Side chain replacements in a nanobody against a Prevotellaceae protein

The target was a nucleic acid-binding protein from Prevotellaceae, possibly one domain of it: MSYLEQFKIDLKRLAEGDNVLEYDLDDAYFEAIGAPVVRRGKLRCTLDIHCVGSLFDINFHTKGSVVIPCDICLDDMEQAVDTRDHLTAKLGEGSSDDDNLVFIAENEGILDVAWYIYEFIELSIPLRHVHAPGKCNPAMMKVLEEHSAARSGVGDGDKAVDSRWEALSKIKITE

The starting nanobody, numbered sequentially along its chain, was: QVQLQESGGGLVQPGGSLRLSCAASGTLNSGGIMGWYRQAPGKERELVASINRRGRTYYAESVEGRFTISRDNVKNTLYLQMNSLKPEDTAMYYCRDPYSDSWGQGTQVTVSS

A model of the two together, with the target as the first chain:
Amino acid sequence: MSYLEQFKIDLKRLAEGDNVLEYDLDDAYFEAIGAPVVRRGKLRCTLDIHCVGSLFDINFHTKGSVVIPCDICLDDMEQAVDTRDHLTAKLGEGSSDDDNLVFIAENEGILDVAWYIYEFIELSIPLRHVHAPGKCNPAMMKVLEEHSAARSGVGDGDKAVDSRWEALSKIKITE
Amino acid sequence: QVQLQESGGGLVQPGGSLRLSCAASGTLNSGGIMGWYRQAPGKERELVASINRRGRTYYAESVEGRFTISRDNVKNTLYLQMNSLKPEDTAMYYCRDPYSDSWGQGTQVTVSS
């Protein structure tokens, strides 16, 4: 049985009115979806789904913590997550310019929420995430001070890529 | 209702470069997470690179420093620039829009002498 099957919701089997689904997210969840940035954590995600006819208002509440590298010292840090997000699903055919509206074919009726949950977690991570002052790895900080003129942090490729593509990233995020 | 089409694959020598493109017919998932995946024969499909709504990029360790993901919102196109290619990069490469569970048809990259 695939681990990700639990995240596939059969909208046609939901009750009219309110439905609640809960998911415990741990390292297995992040591994299963092949998560690129947030790869470890322990969280609970609650979906409050309000069903009226073929329309489903879905409210996500994801709470817990994740483990991500510090942007300065590159050692792991614990990042708290408490985010609320919304999606509307509609059974039937159609299209929408609204990011928060998705159409699901009636003959399928399946909404896979695994990636929506992951994106909401990833987007809740501060753009810059660092240890509290003085909490970075002292050995790594010493290395960075000694090589400040040449390089800092993980591998030359990563640093060069980050520096070079920062401007392009700003151009790409217009929508 | 996004349709995706990859291109730019081919046969290349070790150390060579290729640029993959993924064209979308329609609006990409409103600037949401997009990614490049690859699948070598007999192996599971793995994430190679992703770009999120804020434009932050991520790369698998095996390609870090050699590959660059980018997105052109005007052309609705996702790119993967692959430099310093190695034989182990040989695979079918796919782009994906996870929100609509849409995949491209794939483009073959073969790195051999």

All structures here were computed rather than measured, and every verdict on binding came from assessing those modelled interfaces.

The first step, Tyr99Asn in the binder's CDR3, was predicted to weaken binding. The tyrosine had rested against the target's helical Tyr116 and Glu119 and hydrogen bonded to the glutamate. The variant could not be placed reliably, but a small polar amide probably covered this surface poorly.

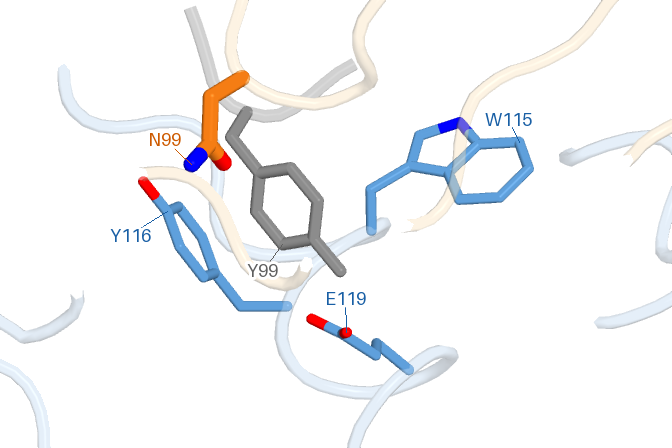
Tyr99Asn is overlaid on the earlier pose near target Trp115, Tyr116 and Glu119, with the old side chain gray, the new one orange and target residues blue. In every panel, a dashed line is a polar contact in that particular model; the description keeps to bonds found in a majority of the models.

Arg53His, in CDR2, also ranked lower than the starting design. The arginine had formed salt bridges with the target's Asp99 and Glu119 while touching Leu123. Histidine is shorter and mostly neutral, so it presumably could not span those acids, although no dependable pose emerged to confirm this.

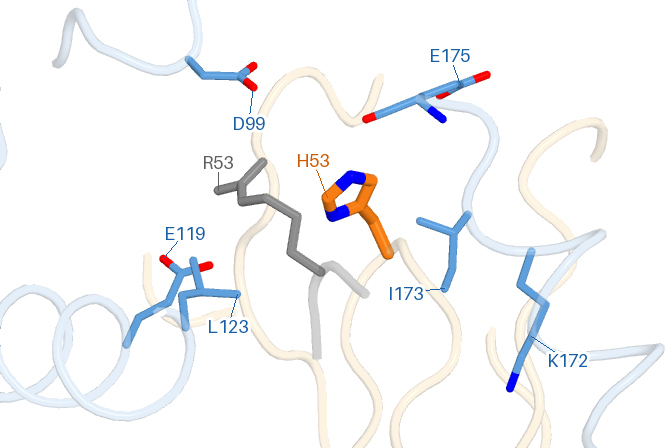
Arg53His is overlaid on the earlier pose near target Asp99, Glu119 and Leu123.

With Arg56Phe, further along CDR2, predicted binding was weaker. Arg56 had paired with the target's Asp71 and hydrogen bonded to His129 and the Leu127 backbone. The variant's placement was uncertain, but a bulky nonpolar ring may have been a poor match for these polar surroundings.

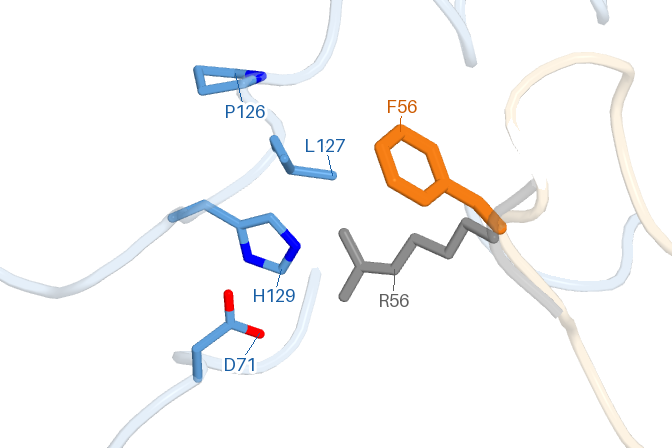
Arg56Phe is overlaid on the earlier pose near target Asp71, Leu127 and His129.

The CDR2 replacement Tyr58Leu was computed to be unfavorable. The tyrosine had lain against the target's Pro36 and Val37 loop and hydrogen bonded to Arg39. Leucine has a branched shape and no hydroxyl, either of which might have mattered here, but the model gave no trustworthy arrangement to inspect.

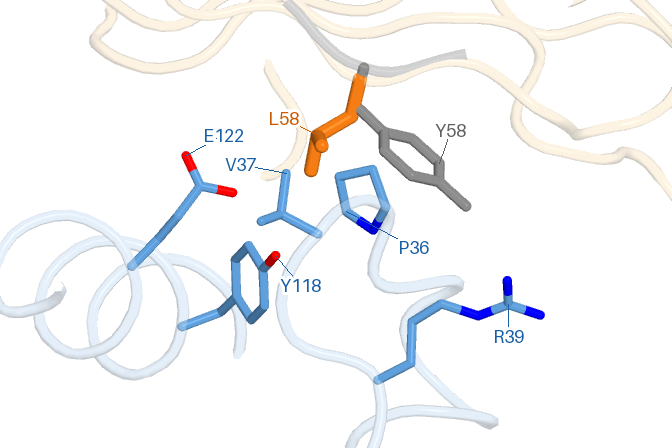
Tyr58Leu is overlaid on the earlier pose near target Pro36, Val37 and Arg39.

The next step combined Thr57Ala in CDR2 with Pro98Ile and Tyr99Trp in CDR3, and it was predicted to bind worse. Thr57 had no steady contact, whereas Pro98 had sat against the target's Trp115 and Tyr99 against Tyr116 and Glu119. Enlarging both CDR3 residues may have crowded the helix, but the pose was unresolved and no single replacement could be blamed.

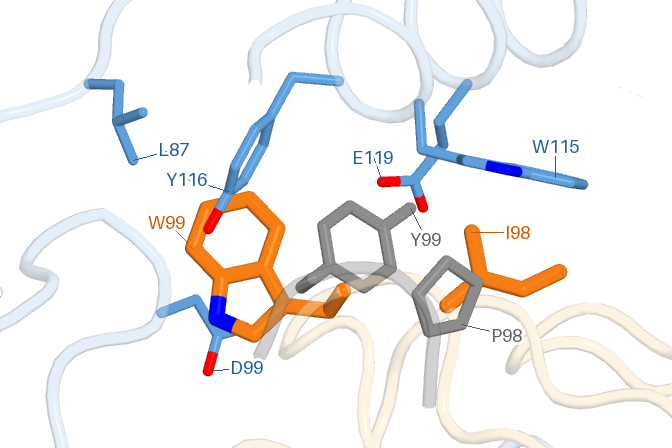
Pro98Ile and Tyr99Trp are overlaid on the earlier pose near target Trp115, Tyr116 and Glu119.

Asn52Asp, in CDR2, ranked lower. The asparagine had touched and hydrogen bonded to the target's Glu122. Aspartate keeps the size but trades a hydrogen bond donor for a negative charge. Repulsion from the glutamate was the likely cost, though the variant had no reliable pose.

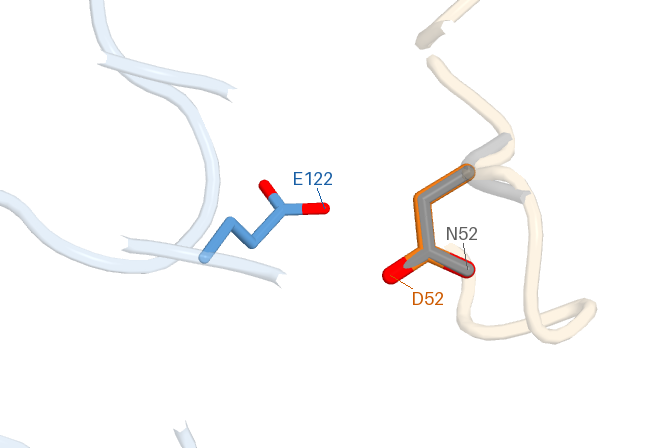
Asn52Asp is overlaid on the earlier pose beside target Glu122.

Gly31Lys, in CDR1, was predicted to strengthen binding greatly and became the current lead. The glycine had made no steady contact, and the lysine only grazed the target's Asp97 and Asp99, but the binder shifted. Ile33 and Arg53 gained backbone hydrogen bonds with the target's Glu119, and Tyr99 gained one to the Trp115 backbone. Meanwhile, Ile33 left Tyr118 and Arg53 lost its salt bridge to Asp99. A positive charge suits this acidic loop, yet the benefit may have come largely from the new seating.

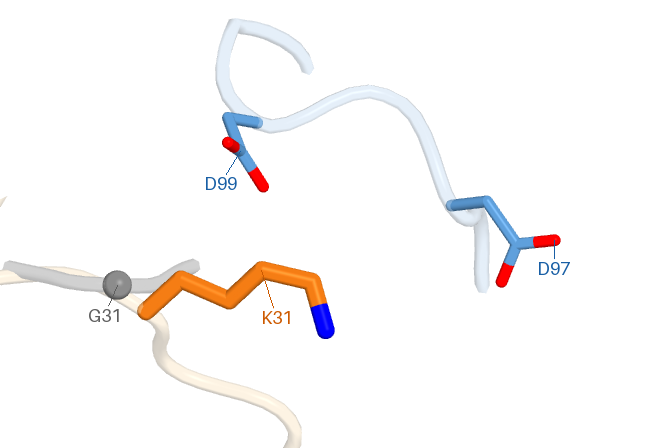
Gly31Lys is shown near target Asp97 and Asp99, with the old binder laid onto the new pose.

Ser50Arg, Tyr58Ser and Tyr99Met, made together, ranked far below the current lead. Ser50 and Tyr58 in CDR2 had touched the target's Pro36 and Val37, respectively, while Tyr99 had both packed and hydrogen bonded along the Trp115 helix. A long arginine might not fit where serine met the proline, but without a credible pose or separate trials of these replacements, that remained a guess.

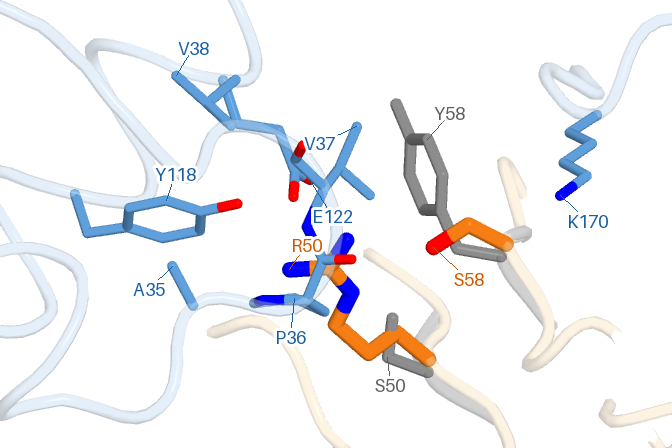
Ser50Arg and Tyr58Ser are overlaid on the earlier pose near target Pro36, Val37 and Glu122.

Lys31His was predicted to bind worse than the current lead. The histidine touched and hydrogen bonded to the target's Asp99, which the lysine had only brushed, and Ile33 returned to Tyr118. However, the backbone hydrogen bonds that had arrived with lysine disappeared. A closer local contact apparently did not make up for those losses along the helix.

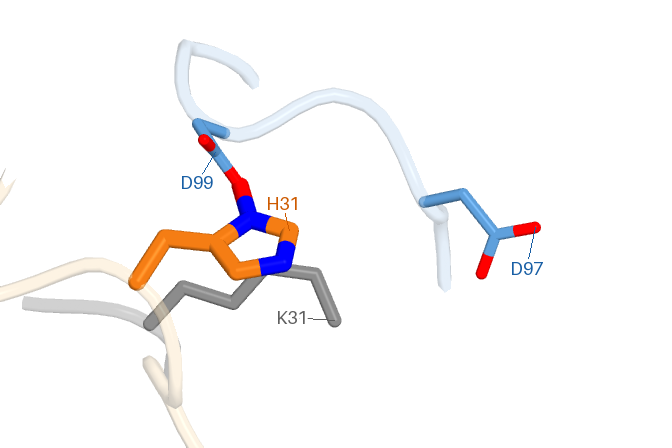
Lys31His is shown beside target Asp97 and Asp99.

The combination of Leu28Thr in CDR1 with Tyr99Leu and Ser100Arg in CDR3 was computed to be favorable and became the current lead. Leu99 stayed against the target's Trp115 and Tyr116 but gave up the tyrosine's hydrogen bonds and its contact with Glu119. Thr28 skimmed Asp97, where leucine had made no steady contact, and position 100 had no lasting partner before or after.

The pose also moved: the binder's Ile33 regained Tyr118, Arg54 hydrogen bonded to the Leu123 backbone, and Arg56 left Leu127. Hydrophobic packing seemed sufficient at binder position 99 in this setting, but the gain could not be assigned to any one replacement.

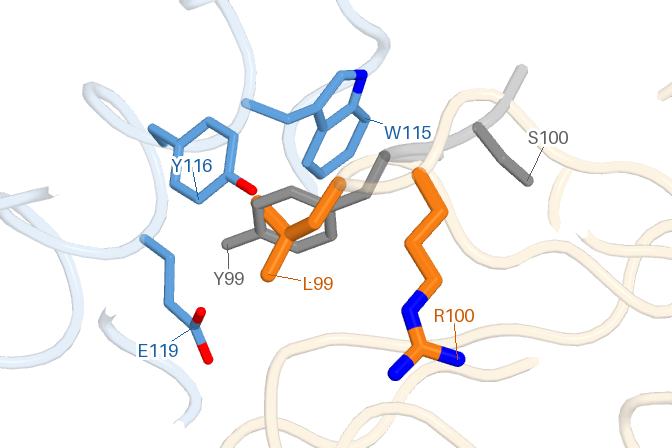
Tyr99Leu and Ser100Arg are shown with target Trp115, Tyr116 and Glu119.

After Pro98Gly, predicted binding was much weaker. The proline ring had rested on the target's Trp115, which glycine scarcely reached. The binder shifted, and Tyr58 lost its contacts with the target's Pro36 and Arg39. New contacts, including Arg96 against Trp115 and Asn52 against Leu123, did not compensate. Proline probably supplied both a packing surface and stiffness to CDR3.

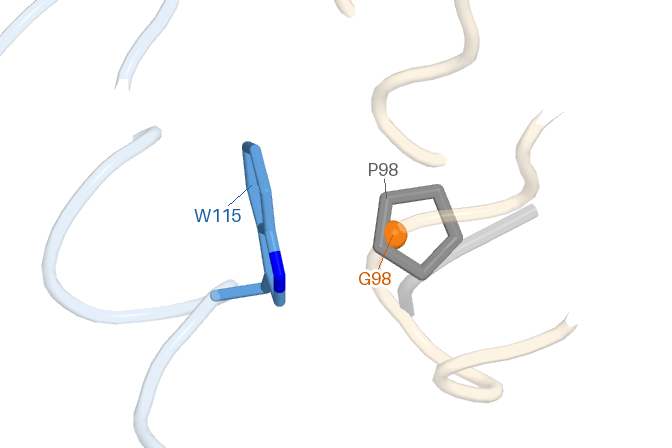
Pro98Gly is shown beside target Trp115.

Lys31Asn ranked about level with the current lead, so lysine stayed. By then the lysine lay against the target's Asp99, and asparagine kept that contact while adding a hydrogen bond. A positive charge was therefore apparently not essential here once the binder had settled into this pose.

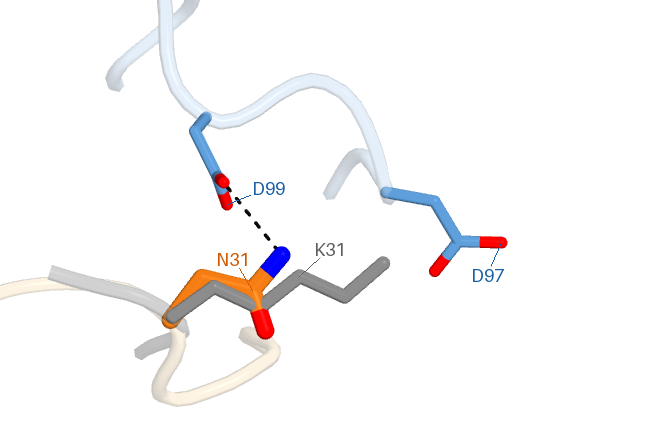
Lys31Asn is shown beside target Asp97 and Asp99.

Gly32Arg, in CDR1, was computed to be strongly unfavorable. Glycine had sat at the edge of contact with the target's Glu119, and arginine merely brushed that residue and Tyr116, forming no salt bridge. The binder moved, giving Arg53 new contacts but costing Arg54 its bond to the Leu123 backbone and Tyr58 its hold on Pro36 and Arg39. The nearby acid evidently did not make this a useful place for a positive side chain.

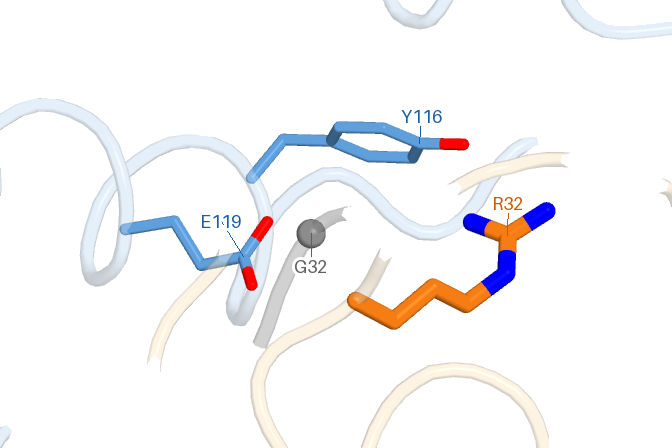
Gly32Arg is shown near target Tyr116 and Glu119.

The smaller replacement Gly32Ser was likewise predicted to bind far worse. Serine made the same faint contact with the target's Glu119 as glycine, while the binder's Ile33 lost Tyr118 and Tyr58 lost its hydrogen bond to Arg39. Since both small and large side chains fared badly, the loop may have needed glycine's lack of bulk or its backbone freedom.

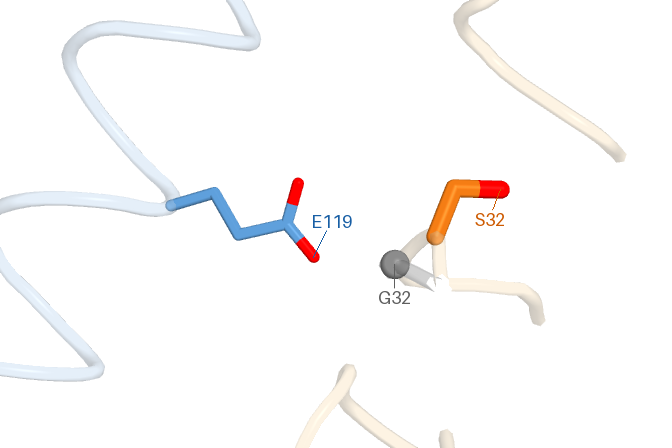
Gly32Ser is shown beside target Glu119.

Arg56Asp was predicted to strengthen binding and was carried forward. The arginine no longer had its original polar partners and only leaned on the target's Val37. Aspartate lightly touched Leu127, and the binder's Asn52 gained packing against Leu123. These contacts did not clearly explain the gain. A short polar residue may have let CDR2 settle better, whereas the bulky phenylalanine had been tried while arginine still had a salt bridge to lose.

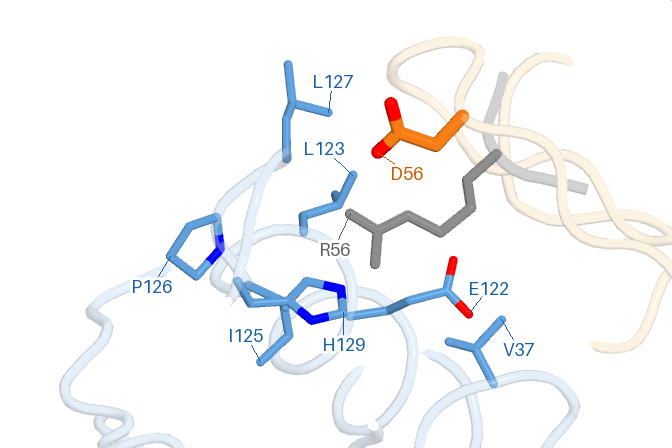
Arg56Asp is shown near target Val37, Leu123 and Leu127.

Arg54Phe, also in CDR2, ranked far lower than the current lead. The arginine had lain against the target's Leu123 and hydrogen bonded to the backbone of Leu123 and Ile125, where the helix gives way to a loop. A phenyl ring cannot donate such bonds, which probably accounted for the drop, though the variant could not be positioned with confidence.

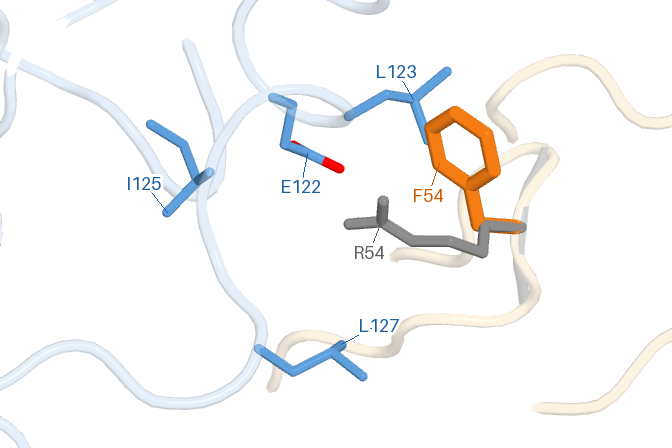
Arg54Phe is overlaid on the earlier pose near target Glu122, Leu123 and Ile125.

Tyr58Ser, this time alone, was predicted to bind better and became the current lead. The tyrosine had by then retained only its packing on the target's Val37, and serine just grazed Pro36 and Val37, so no new contact explained the result. A small polar residue may have suited the adjusted pose, while leucine had been tried when the tyrosine was more engaged. The earlier combination containing Tyr58Ser had thus been a poor guide to its effect here.

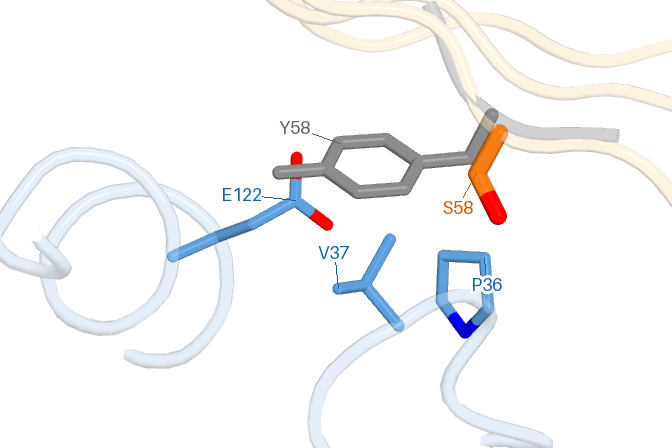
Tyr58Ser is shown near target Pro36, Val37 and Glu122.

The best design overall carried Leu28Thr, Gly31Lys, Arg56Asp, Tyr58Ser, Tyr99Leu and Ser100Arg. It ranked far above the start, with a confidently predicted interface, and its sequence was: QVQLQESGGGLVQPGGSLRLSCAASGTTNSKGIMGWYRQAPGKERELVASINRRGDTSYAESVEGRFTISRDNVKNTLYLQMNSLKPEDTAMYYCRDPLRDSWGQGTQVTVSS

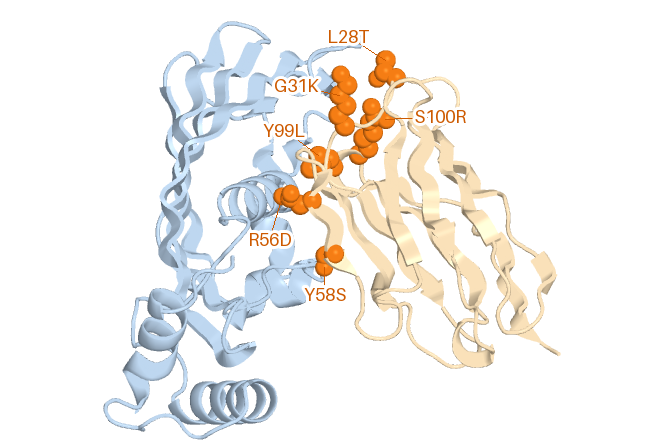
The final complex is shown with the target pale blue, the binder pale orange and side chains that differ from the start as orange spheres.

For this target, the predictions favored a binder that covers the helix from Trp115 to Leu123 with both nonpolar surface and hydrogen bond donors. The binder's Ile33, Pro98 and Leu99 covered the aromatic patch of Trp115, Tyr116 and Tyr118, with Arg96 also against Trp115. On the polar side, the models preferred Arg53 bridging the target's Asp99 and Glu119, a neutral Asn52 facing Glu122, and Arg54 reaching the backbone of Leu123 and Ile125.

Around that core, they favored lysine or asparagine at binder position 31 beside the target's Asp99, and glycine at position 32. The binder's Leu47 and Ser50 rested on the target's Pro36, and short polar residues were preferred at positions 56 and 58 once the original side chains had lost most of their partners. The changes to avoid, by these predictions, were an acid at binder position 52, loss of arginine at 53 or 54, a side chain at 32, glycine at 98, histidine at 31 and asparagine at 99.